Biochemist: The target is L-fuculose 1-phosphate aldolase from Actinomycetes, with this sequence: MTDPGIDTGIDTAAVQAAREAVAAGGRRLVDEGLVTGTAGNVSVRVGDLVAISPSSVPYAEVGPEDVCLVHPDGSPAEGSTSRRPSTETGLHLSVYAATDAGAVVHHHGLRSVAVSTVVDVLPPLHYYAVRLGGAPRVAPYHRYGTPELARAVTEALADRSAALMQNHGAVTHGATLDDAFERAHLLEWLCELYVTATALGRPRVLTDDELAEVVASRYGGPTA

The starting minibinder is: NDDNPPKSQIRGEIRLLQRVLPRLAREIAANAGADPGSPEVLRSRAKSAEMARKLATLQRKLAQ

Co-folded model of the target and the binder:
């Protein structure tokens, strides 16, 4: 009786990989300029569980053993850490319930926050918006940690892999954590484009027809 | 990565094409009534056909 697989329902190698990804992802939030302090959080789906950032631990100090495991209802999974999960756990769980996401990034990128205060939808100034499923929406403001915020975000994420959160930040998701981060940076770039363009004047916005042509031509591959 | 978009991107693309294709069809019909052989009408029909093929492809991917 020495096999950890007897801990039933948990693939220990997959759980360890998810914990390592989440711990490293927390450091990426800081290193890539997407948060200040302990703001923001990341999660990864592993089987029927979610591995998620702990609450209020500096990201440089988060190891895989500090990463929380939770069930879809938010209760701690057997074998989880004694750390409290992120106060935004409900937000992440709502995204997993509403989408096929394998990973979720919530961040406070400055450009995303700035744009979230001035628009209800990020207008498509560039055709890379199709890589997020279309123009990102802004979820209406609700206090962090509330079911109302989680619902507003999942509504904003309908047919999208990115959403802004009014006066707060942004959420992105993808099949992997790397995908979700790539989208977080794309969203920041699109928001910075909006800020820059509106400082110059009234930007020209791409039409649905122009975006549909991009979709039909299979454009949208990565830039070199 | 660009050949394997997530389902959320696929759904967004489907919704966009579903908005554009009916409007484009109405515009083509109106313009073809006035000048059916015009280069604009011919280009618009080609665009419509390309978009319709893409929509069918995306719908199949989503169903898988």
């Amino acid at each position: 009786m020495t096999d950890p697989g007897i801990d039933t329902g948990i693939d220990t190698a997959a759980v360890q990989a998810a914990r390592e990804a989440v711990a490293a992802g927390g450091r990426r939030l800081v290193d890539e300029g997407l948060v200040t302090g302990t703001a923001g959080n990341v999660s990864v789906r592993v089987g029927d569980l979610v591995a998620i950032s702990p609450s209020s631990v500096p990201y440089a100090e988060v190891g895989p053993e500090d990463v929380c495991l939770v069930h879809p209802d938010g209760s701690p999974a057997e074998g989880s850490t004694s750390r409290r999960p992120s106060t935004e756990t409900g937000l992440h769980l709502s995204v997993y319930a509403a989408t096929d996401a394998g990973a979720v990034v919530h961040h406070h990128g400055l450009r995303s926050v700035a744009v979230s205060t001035v628009v209800d939808v990020l207008p498509p100034l560039h055709y890379y918006a199709v890589r997020l499923g279309g123009a990102p929406r802004v979820a209406p403001y609700h206090r962090y940690g509330t079911p109302e915020l989680a619902r507003a975000v999942t509504e904003a994420l309908a047919d999208r892999s990115a959403a802004l959160m009014q006066n707060h930040g942004a959420v992105t998701h993808g099949a992997t954590l790397d995908d979700a981060f790539e989208r977080a940076h794309l969203l920041e770039w699109l928001c910075e484009l909006y800020v820059t363009a509106t400082a110059l004047g009234r930007p020209r916005v791409l039409t649905d027809d122009e975006l549909a042509e991009v979709v039909a031509s299979r454009y949208g591959g990565p830039t070199a | 990565n660009d050949d394997n978009p997530p389902k959320s991107q696929i759904r967004g693309e489907i919704r966009l094409l579903q908005r554009v294709l009916p409007r484009l069809a109405r515009e083509i019909a109106a313009n073809a009534g006035a000048d059916p052989g015009s280069p604009e009408v011919l280009r618009s029909r080609a665009k419509s056909a390309e978009m319709a093929r893409k929509l069918a492809t995306l719908q199949r991917k989503l169903a898988q």

Structural biologist: All the structures and binding effects we discuss are computed, not measured.

Biochemist: The first variant is T57V, in the binder's second helix, where threonine has no steady contact with the target. Is that good or bad for binding?

Structural biologist: Neither, by prediction. Valine makes no steady contact either, which probably explains it, although binder Q9 picks up a contact with target V130. The starting design remains the parent, the best design so far.

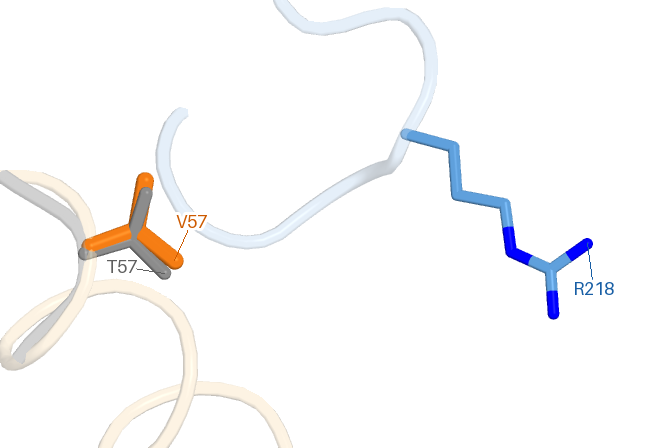
T57V near target R218, with the old side chain in gray, the new one in orange and the target in blue. Here and below, any dashes link polar atoms that lie close in one sampled model; a bond that most other predictions lack is treated as absent in the text.

Biochemist: In the first helix, binder L16 rests against target D208, L211 and A212. Does the binder bind better with L16Y?

Structural biologist: No, it is predicted to bind far worse, and it has no reliable placement on the target. Tyrosine may be too large or too polar for the space leucine fills.

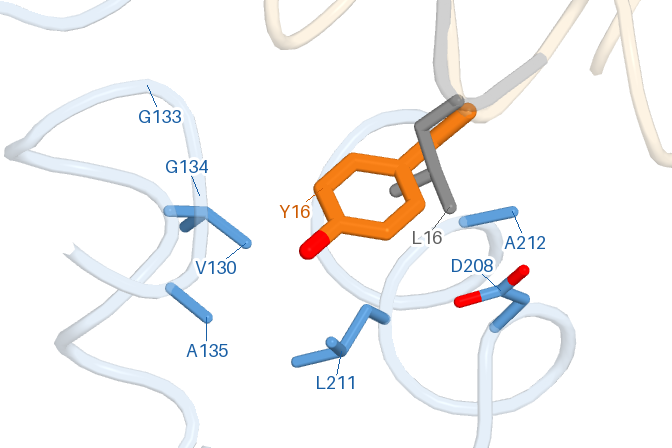
L16Y among target residues including V130, D208, L211 and A212.

Biochemist: Binder V20 touches target D208, D209 and A212. Would binding suffer with V20I?

Structural biologist: Yes, predicted binding suffers. Isoleucine keeps the two aspartates but loses target A212, while binder R11 gains a salt bridge to target D159. The extra methyl group may keep the helix from seating as closely.

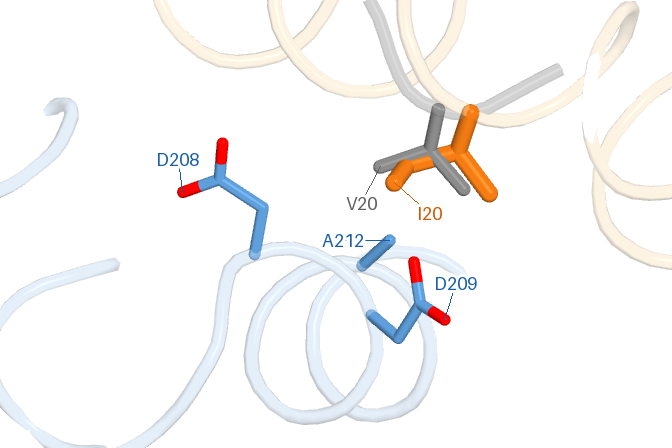
V20I beside target D208, D209 and A212.

Biochemist: Binder R23 forms a salt bridge with target D209. Does R23F make a better or a worse binder?

Structural biologist: A far worse one, as modelled, with no trustworthy bound arrangement. Phenylalanine cannot pair with a carboxylate, so losing the positive charge beside this acidic patch is a likely cause.

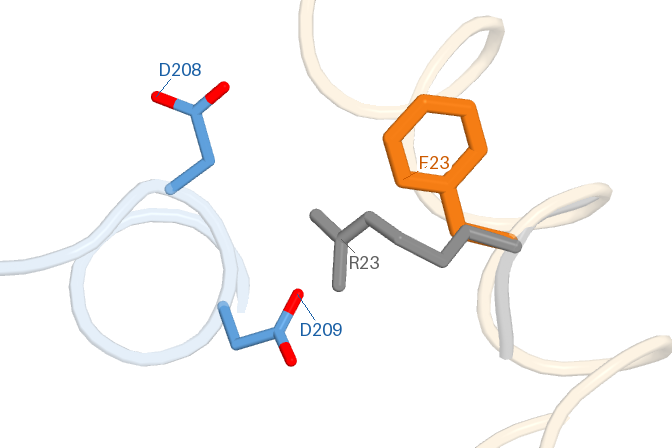
R23F overlaid on the parent's pose, with target D208 and D209.

Biochemist: Next come L16A and R19H together. The binder's leucine contacts target D208, L211 and A212, and its arginine makes a salt bridge to D208. Good or bad?

Structural biologist: Very bad, in the prediction, and the binder's position becomes uncertain. Alanine gives up most of leucine's packing surface, and histidine is shorter than arginine and mostly uncharged. This variant cannot separate their effects.

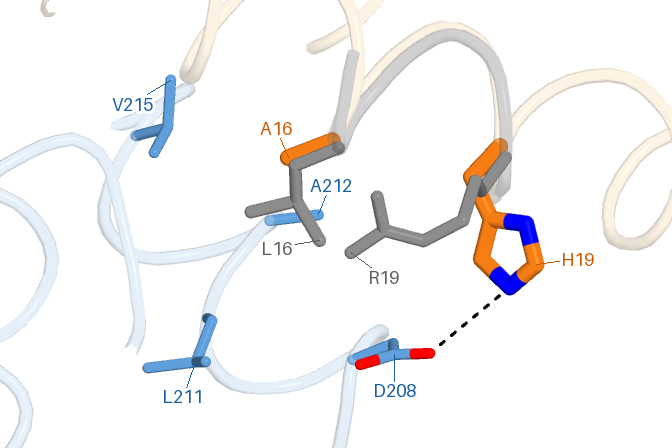
L16A and R19H with target D208, L211, A212 and V215.

Biochemist: Binder S8 lies against target R160 and S161. Is binding better with S8E?

Structural biologist: No, it is computed to be about the same. Glutamate touches target T99, D159, R160 and H173. Binder P6 also reaches H173, and binder Q9 meets target L132 and hydrogen-bonds to the backbone of target R131. Repulsion from D159 may offset these gains. Serine stays.

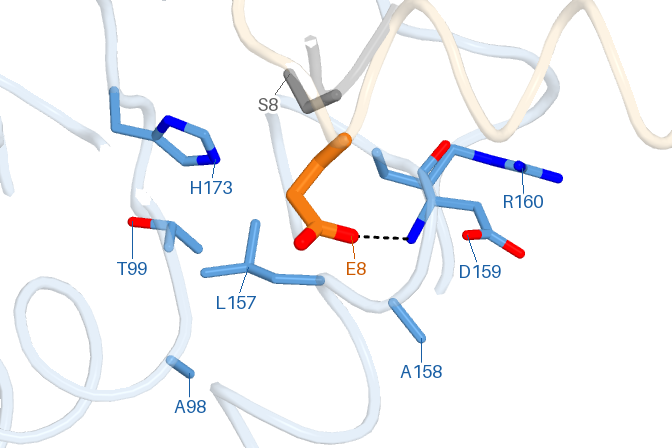
S8E among target residues including T99, D159, R160 and H173.

Biochemist: R19G removes the binder side chain that pairs with target D208. Would binding suffer?

Structural biologist: No, it is expected to hold steady. Glycine has no lasting target contact, and binder M51 adds one with target A216. That salt bridge appears dispensable, perhaps because water competes for both charges. Without a gain, the parent stands.

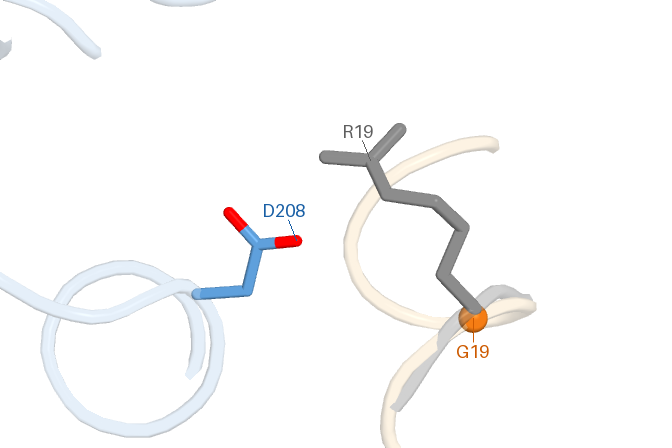
R19G beside target D208.

Biochemist: Now V20I is combined with K47R. Binder V20 sits on target D208, D209 and A212, and binder K47 packs against target E213 in a salt bridge. A better or a worse binder?

Structural biologist: A worse one, by prediction, with no dependable pose to inspect. V20I alone is already unfavorable and could account for this, so we learn little about K47R.

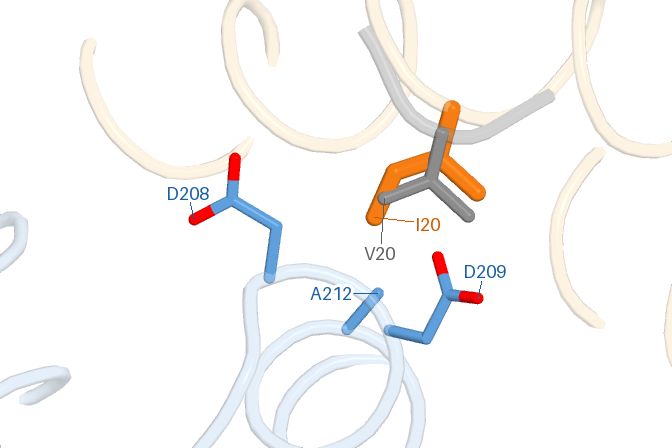
The V20I substitution of this pair, with target D208, D209 and A212.

Biochemist: Binder Q9 contacts target R131 and G133. Is shortening it with Q9N good or bad?

Structural biologist: Good, with a large predicted gain. Asparagine hydrogen-bonds to the backbone of target R131, G133 and S161, makes a further hydrogen bond to S161, and packs against L132 and G133. Binder R15 also settles against target D159. Losing a methylene seems to put the amide just where those backbone groups can meet it. This variant becomes the parent.

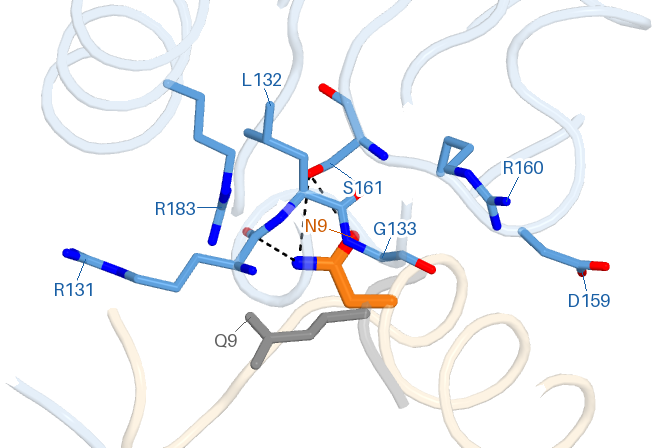
Q9N among target residues including R131, L132, G133 and S161.

Biochemist: Binder N4, in the N-terminal loop, has no steady partner on the target. Does N4W bind better?

Structural biologist: No, far worse in the model. Tryptophan packs against target Y128, L186 and W189, and its backbone bonds to target R131, but the binder shifts. Binder D3 and P6 find new partners, while binder K7 loses its packing and backbone hydrogen bond with target D100, and binder S8 leaves target D159. The ring may gain its site at the expense of the existing fit.

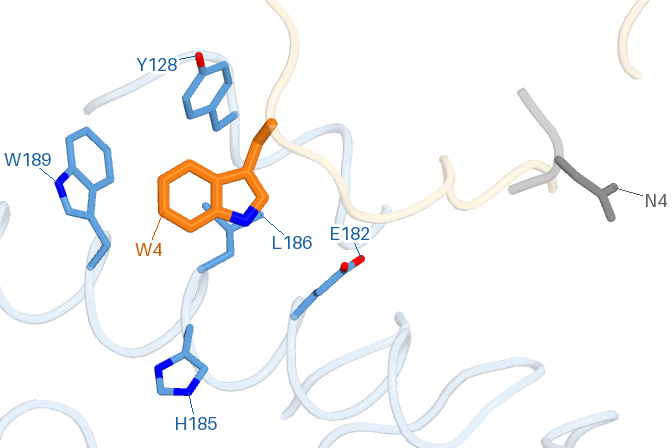
N4W with the parent overlaid on the variant's pose, near target Y128, L186 and W189.

Biochemist: Binder G12 only grazes target G133, D159 and R160. Would G12T hurt binding?

Structural biologist: Yes, predicted binding suffers badly, and no convincing pose emerges. Glycine probably lets the helix approach these target loops closely, leaving no room for a branched side chain.

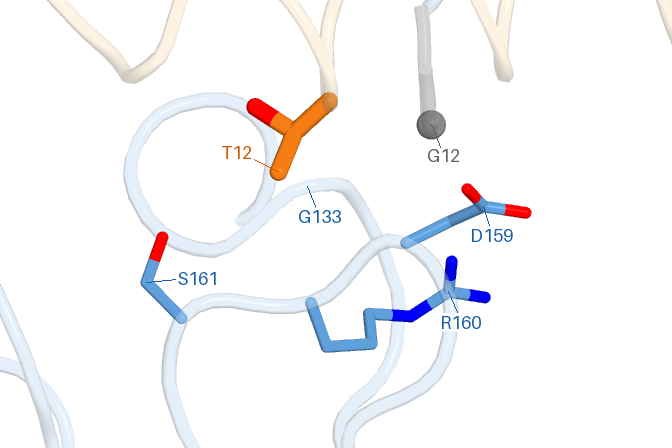
G12T with target G133, D159, R160 and S161.

Biochemist: In this parent, binder S8 touches target D159 and R160. Does S8T make the binder better or worse?

Structural biologist: Far worse, as computed. The threonine instead makes a backbone hydrogen bond to target R183. Binder K7 stops packing against target D100, and binder N9 loses its bond to the backbone of target G133. Since the larger glutamate is tolerated in the earlier parent, branching next to the backbone is a likelier problem than size.

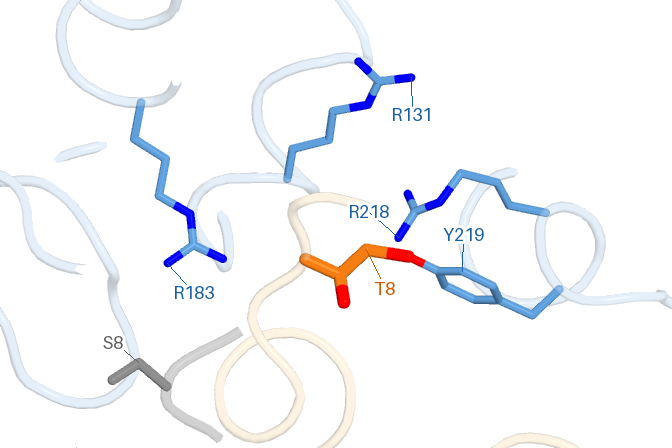
S8T with the parent overlaid on the variant's pose, showing target R131, R183, R218 and Y219.

Biochemist: Binder R11 leans on target D159, and binder R19 pairs with target D208. Are R11F and R19Y together good or bad?

Structural biologist: Very bad, according to the prediction, which cannot place the binder with confidence. Aromatic rings probably suit these aspartates less than positive charges do. Position 19 tolerates glycine, which casts suspicion on R11F, but neither substitution is isolated here.

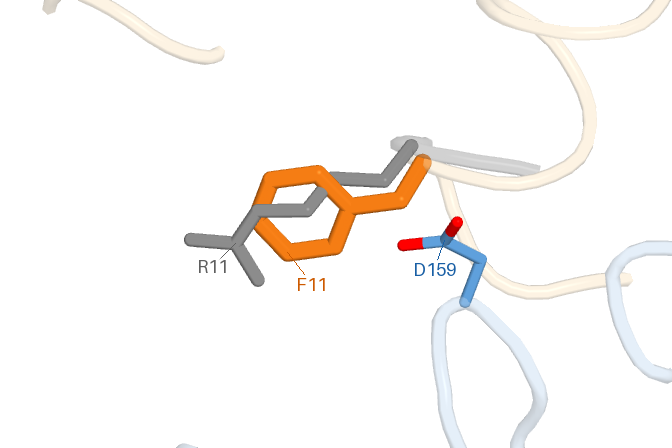
The R11F substitution of this pair, overlaid on the parent's pose beside target D159.

Biochemist: Does the binder do better with R19I alone, again giving up the salt bridge to target D208?

Structural biologist: No, predicted binding is about the same. Isoleucine just brushes D208, and binder R15 loses its packing against target D159. As with glycine, that salt bridge seems to matter little. The parent keeps arginine.

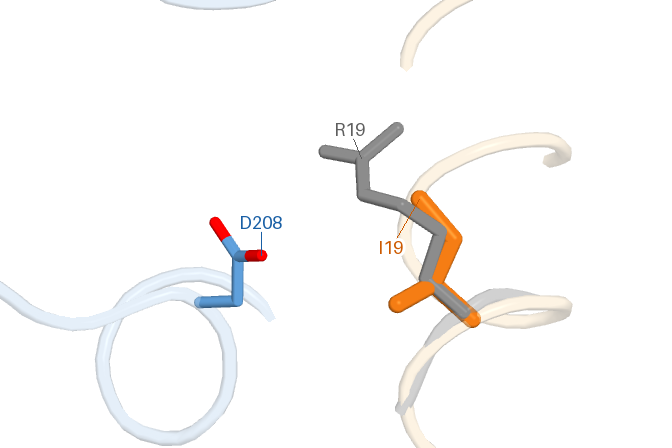
R19I beside target D208.

Biochemist: Binder P5, in the loop, has no steady target contact. Would binding suffer with P5L?

Structural biologist: No, it is actually predicted to improve. Leucine has no steady contact either, and binder R15 stops packing against target D159, so the contacts do not explain the gain. P5L joins Q9N in the new parent.

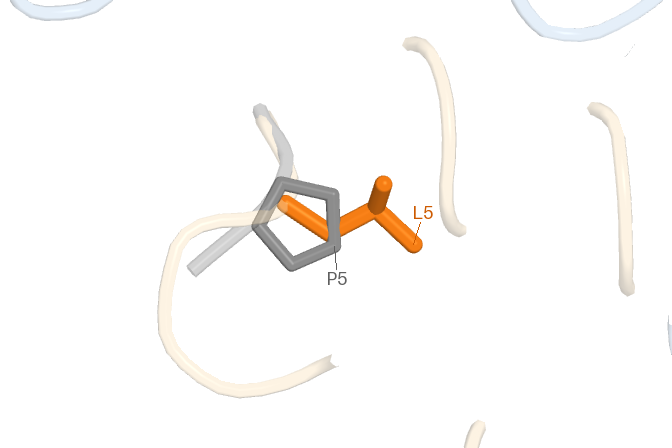
P5L, with no target residue close enough to be drawn.

Biochemist: R11K keeps the positive charge where the binder meets target D159. A better or a worse binder?

Structural biologist: A far worse one, by prediction. Lysine still touches D159, but binder K7 loses its hold on target D100, and binder S8 loses D159. Meanwhile binder D2 forms a salt bridge with target R131, and binder L5 meets target Y128 and R131. Arginine's reach and flat guanidinium group may position this end of the helix in a way charge alone cannot.

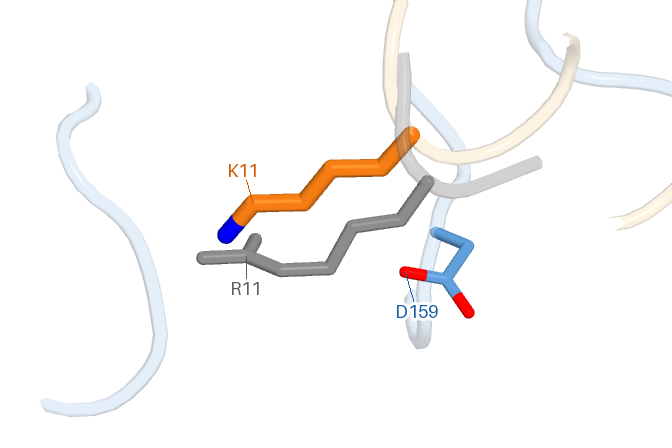
R11K beside target D159.

Biochemist: Binder E13 touches target V215. Binder K54 touches target V215 and A216, close to the like charge of target R218. Are E13W and K54A together good or bad?

Structural biologist: Good: modelled binding improves. Tryptophan packs against target V130, G133, V215 and Y219 and hydrogen-bonds to the V130 backbone, while alanine contacts target A216 and Y219. Binder N4, P6 and E50 gain contacts with target A175, S161 and G220, respectively. The ring plausibly covers a largely nonpolar patch while alanine makes room and relieves repulsion, but neither can be credited alone. Both are carried forward.

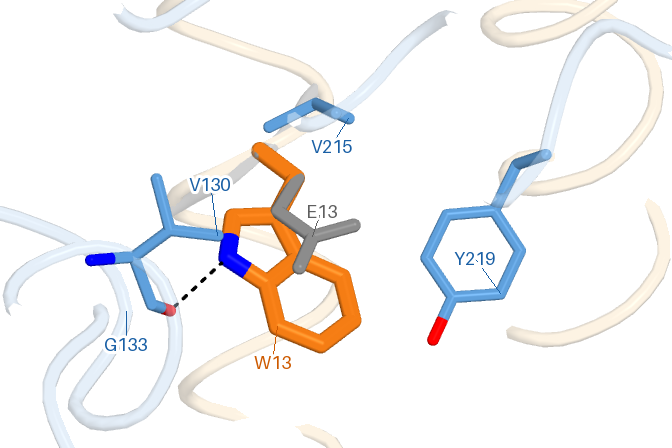
The E13W substitution of this pair, with target V130, G133, V215 and Y219.

Biochemist: Which design is best overall?

Structural biologist: That one, carrying P5L, Q9N, E13W and K54A. It is predicted to bind far better than the starting design, and its interface is modelled with confidence. Its sequence is: NDDNLPKSNIRGWIRLLQRVLPRLAREIAANAGADPGSPEVLRSRAKSAEMARALATLQRKLAQ

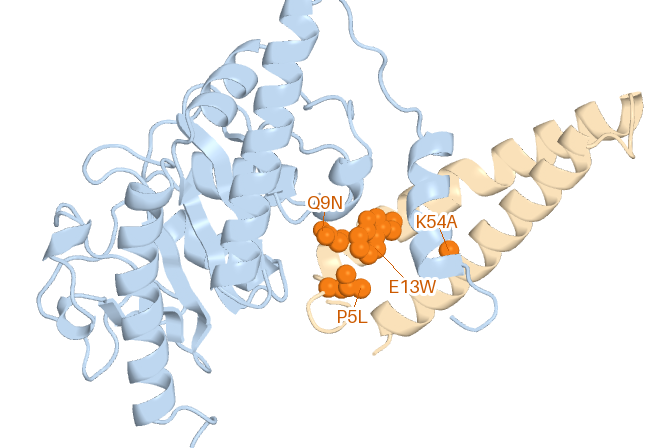
The whole final complex, with the target in pale blue, the binder in pale orange and side chains that differ from the start as orange spheres.

Biochemist: So what does this target want from a binder?

Structural biologist: The predictions favor a closely fitted first helix. Asparagine at binder position 9 bonds to the target backbone at R131, G133 and S161, supported by serine at 8 and glycine at 12. Binder arginines 11 and 15 pair with target D159, and arginine 23 with target D209, whereas position 19 is more forgiving. Binder L16 and V20 supply aliphatic side chains of suitable size around target A212.

They also favor tryptophan at binder position 13 together with alanine at 54, both meeting target Y219. In the final model, binder L5, T57, L58 and K61 gather around that tyrosine too, and binder K47 pairs with target E213.

In the binder, they argue against threonine at 8 or 12, larger side chains at 16 or 20, replacing arginine at 11 or 23, and tryptophan at 4, whose new contacts come with a shifted pose. Even conservative substitutions deserve care along the first helix, where a single carbon can change predicted binding sharply in either direction.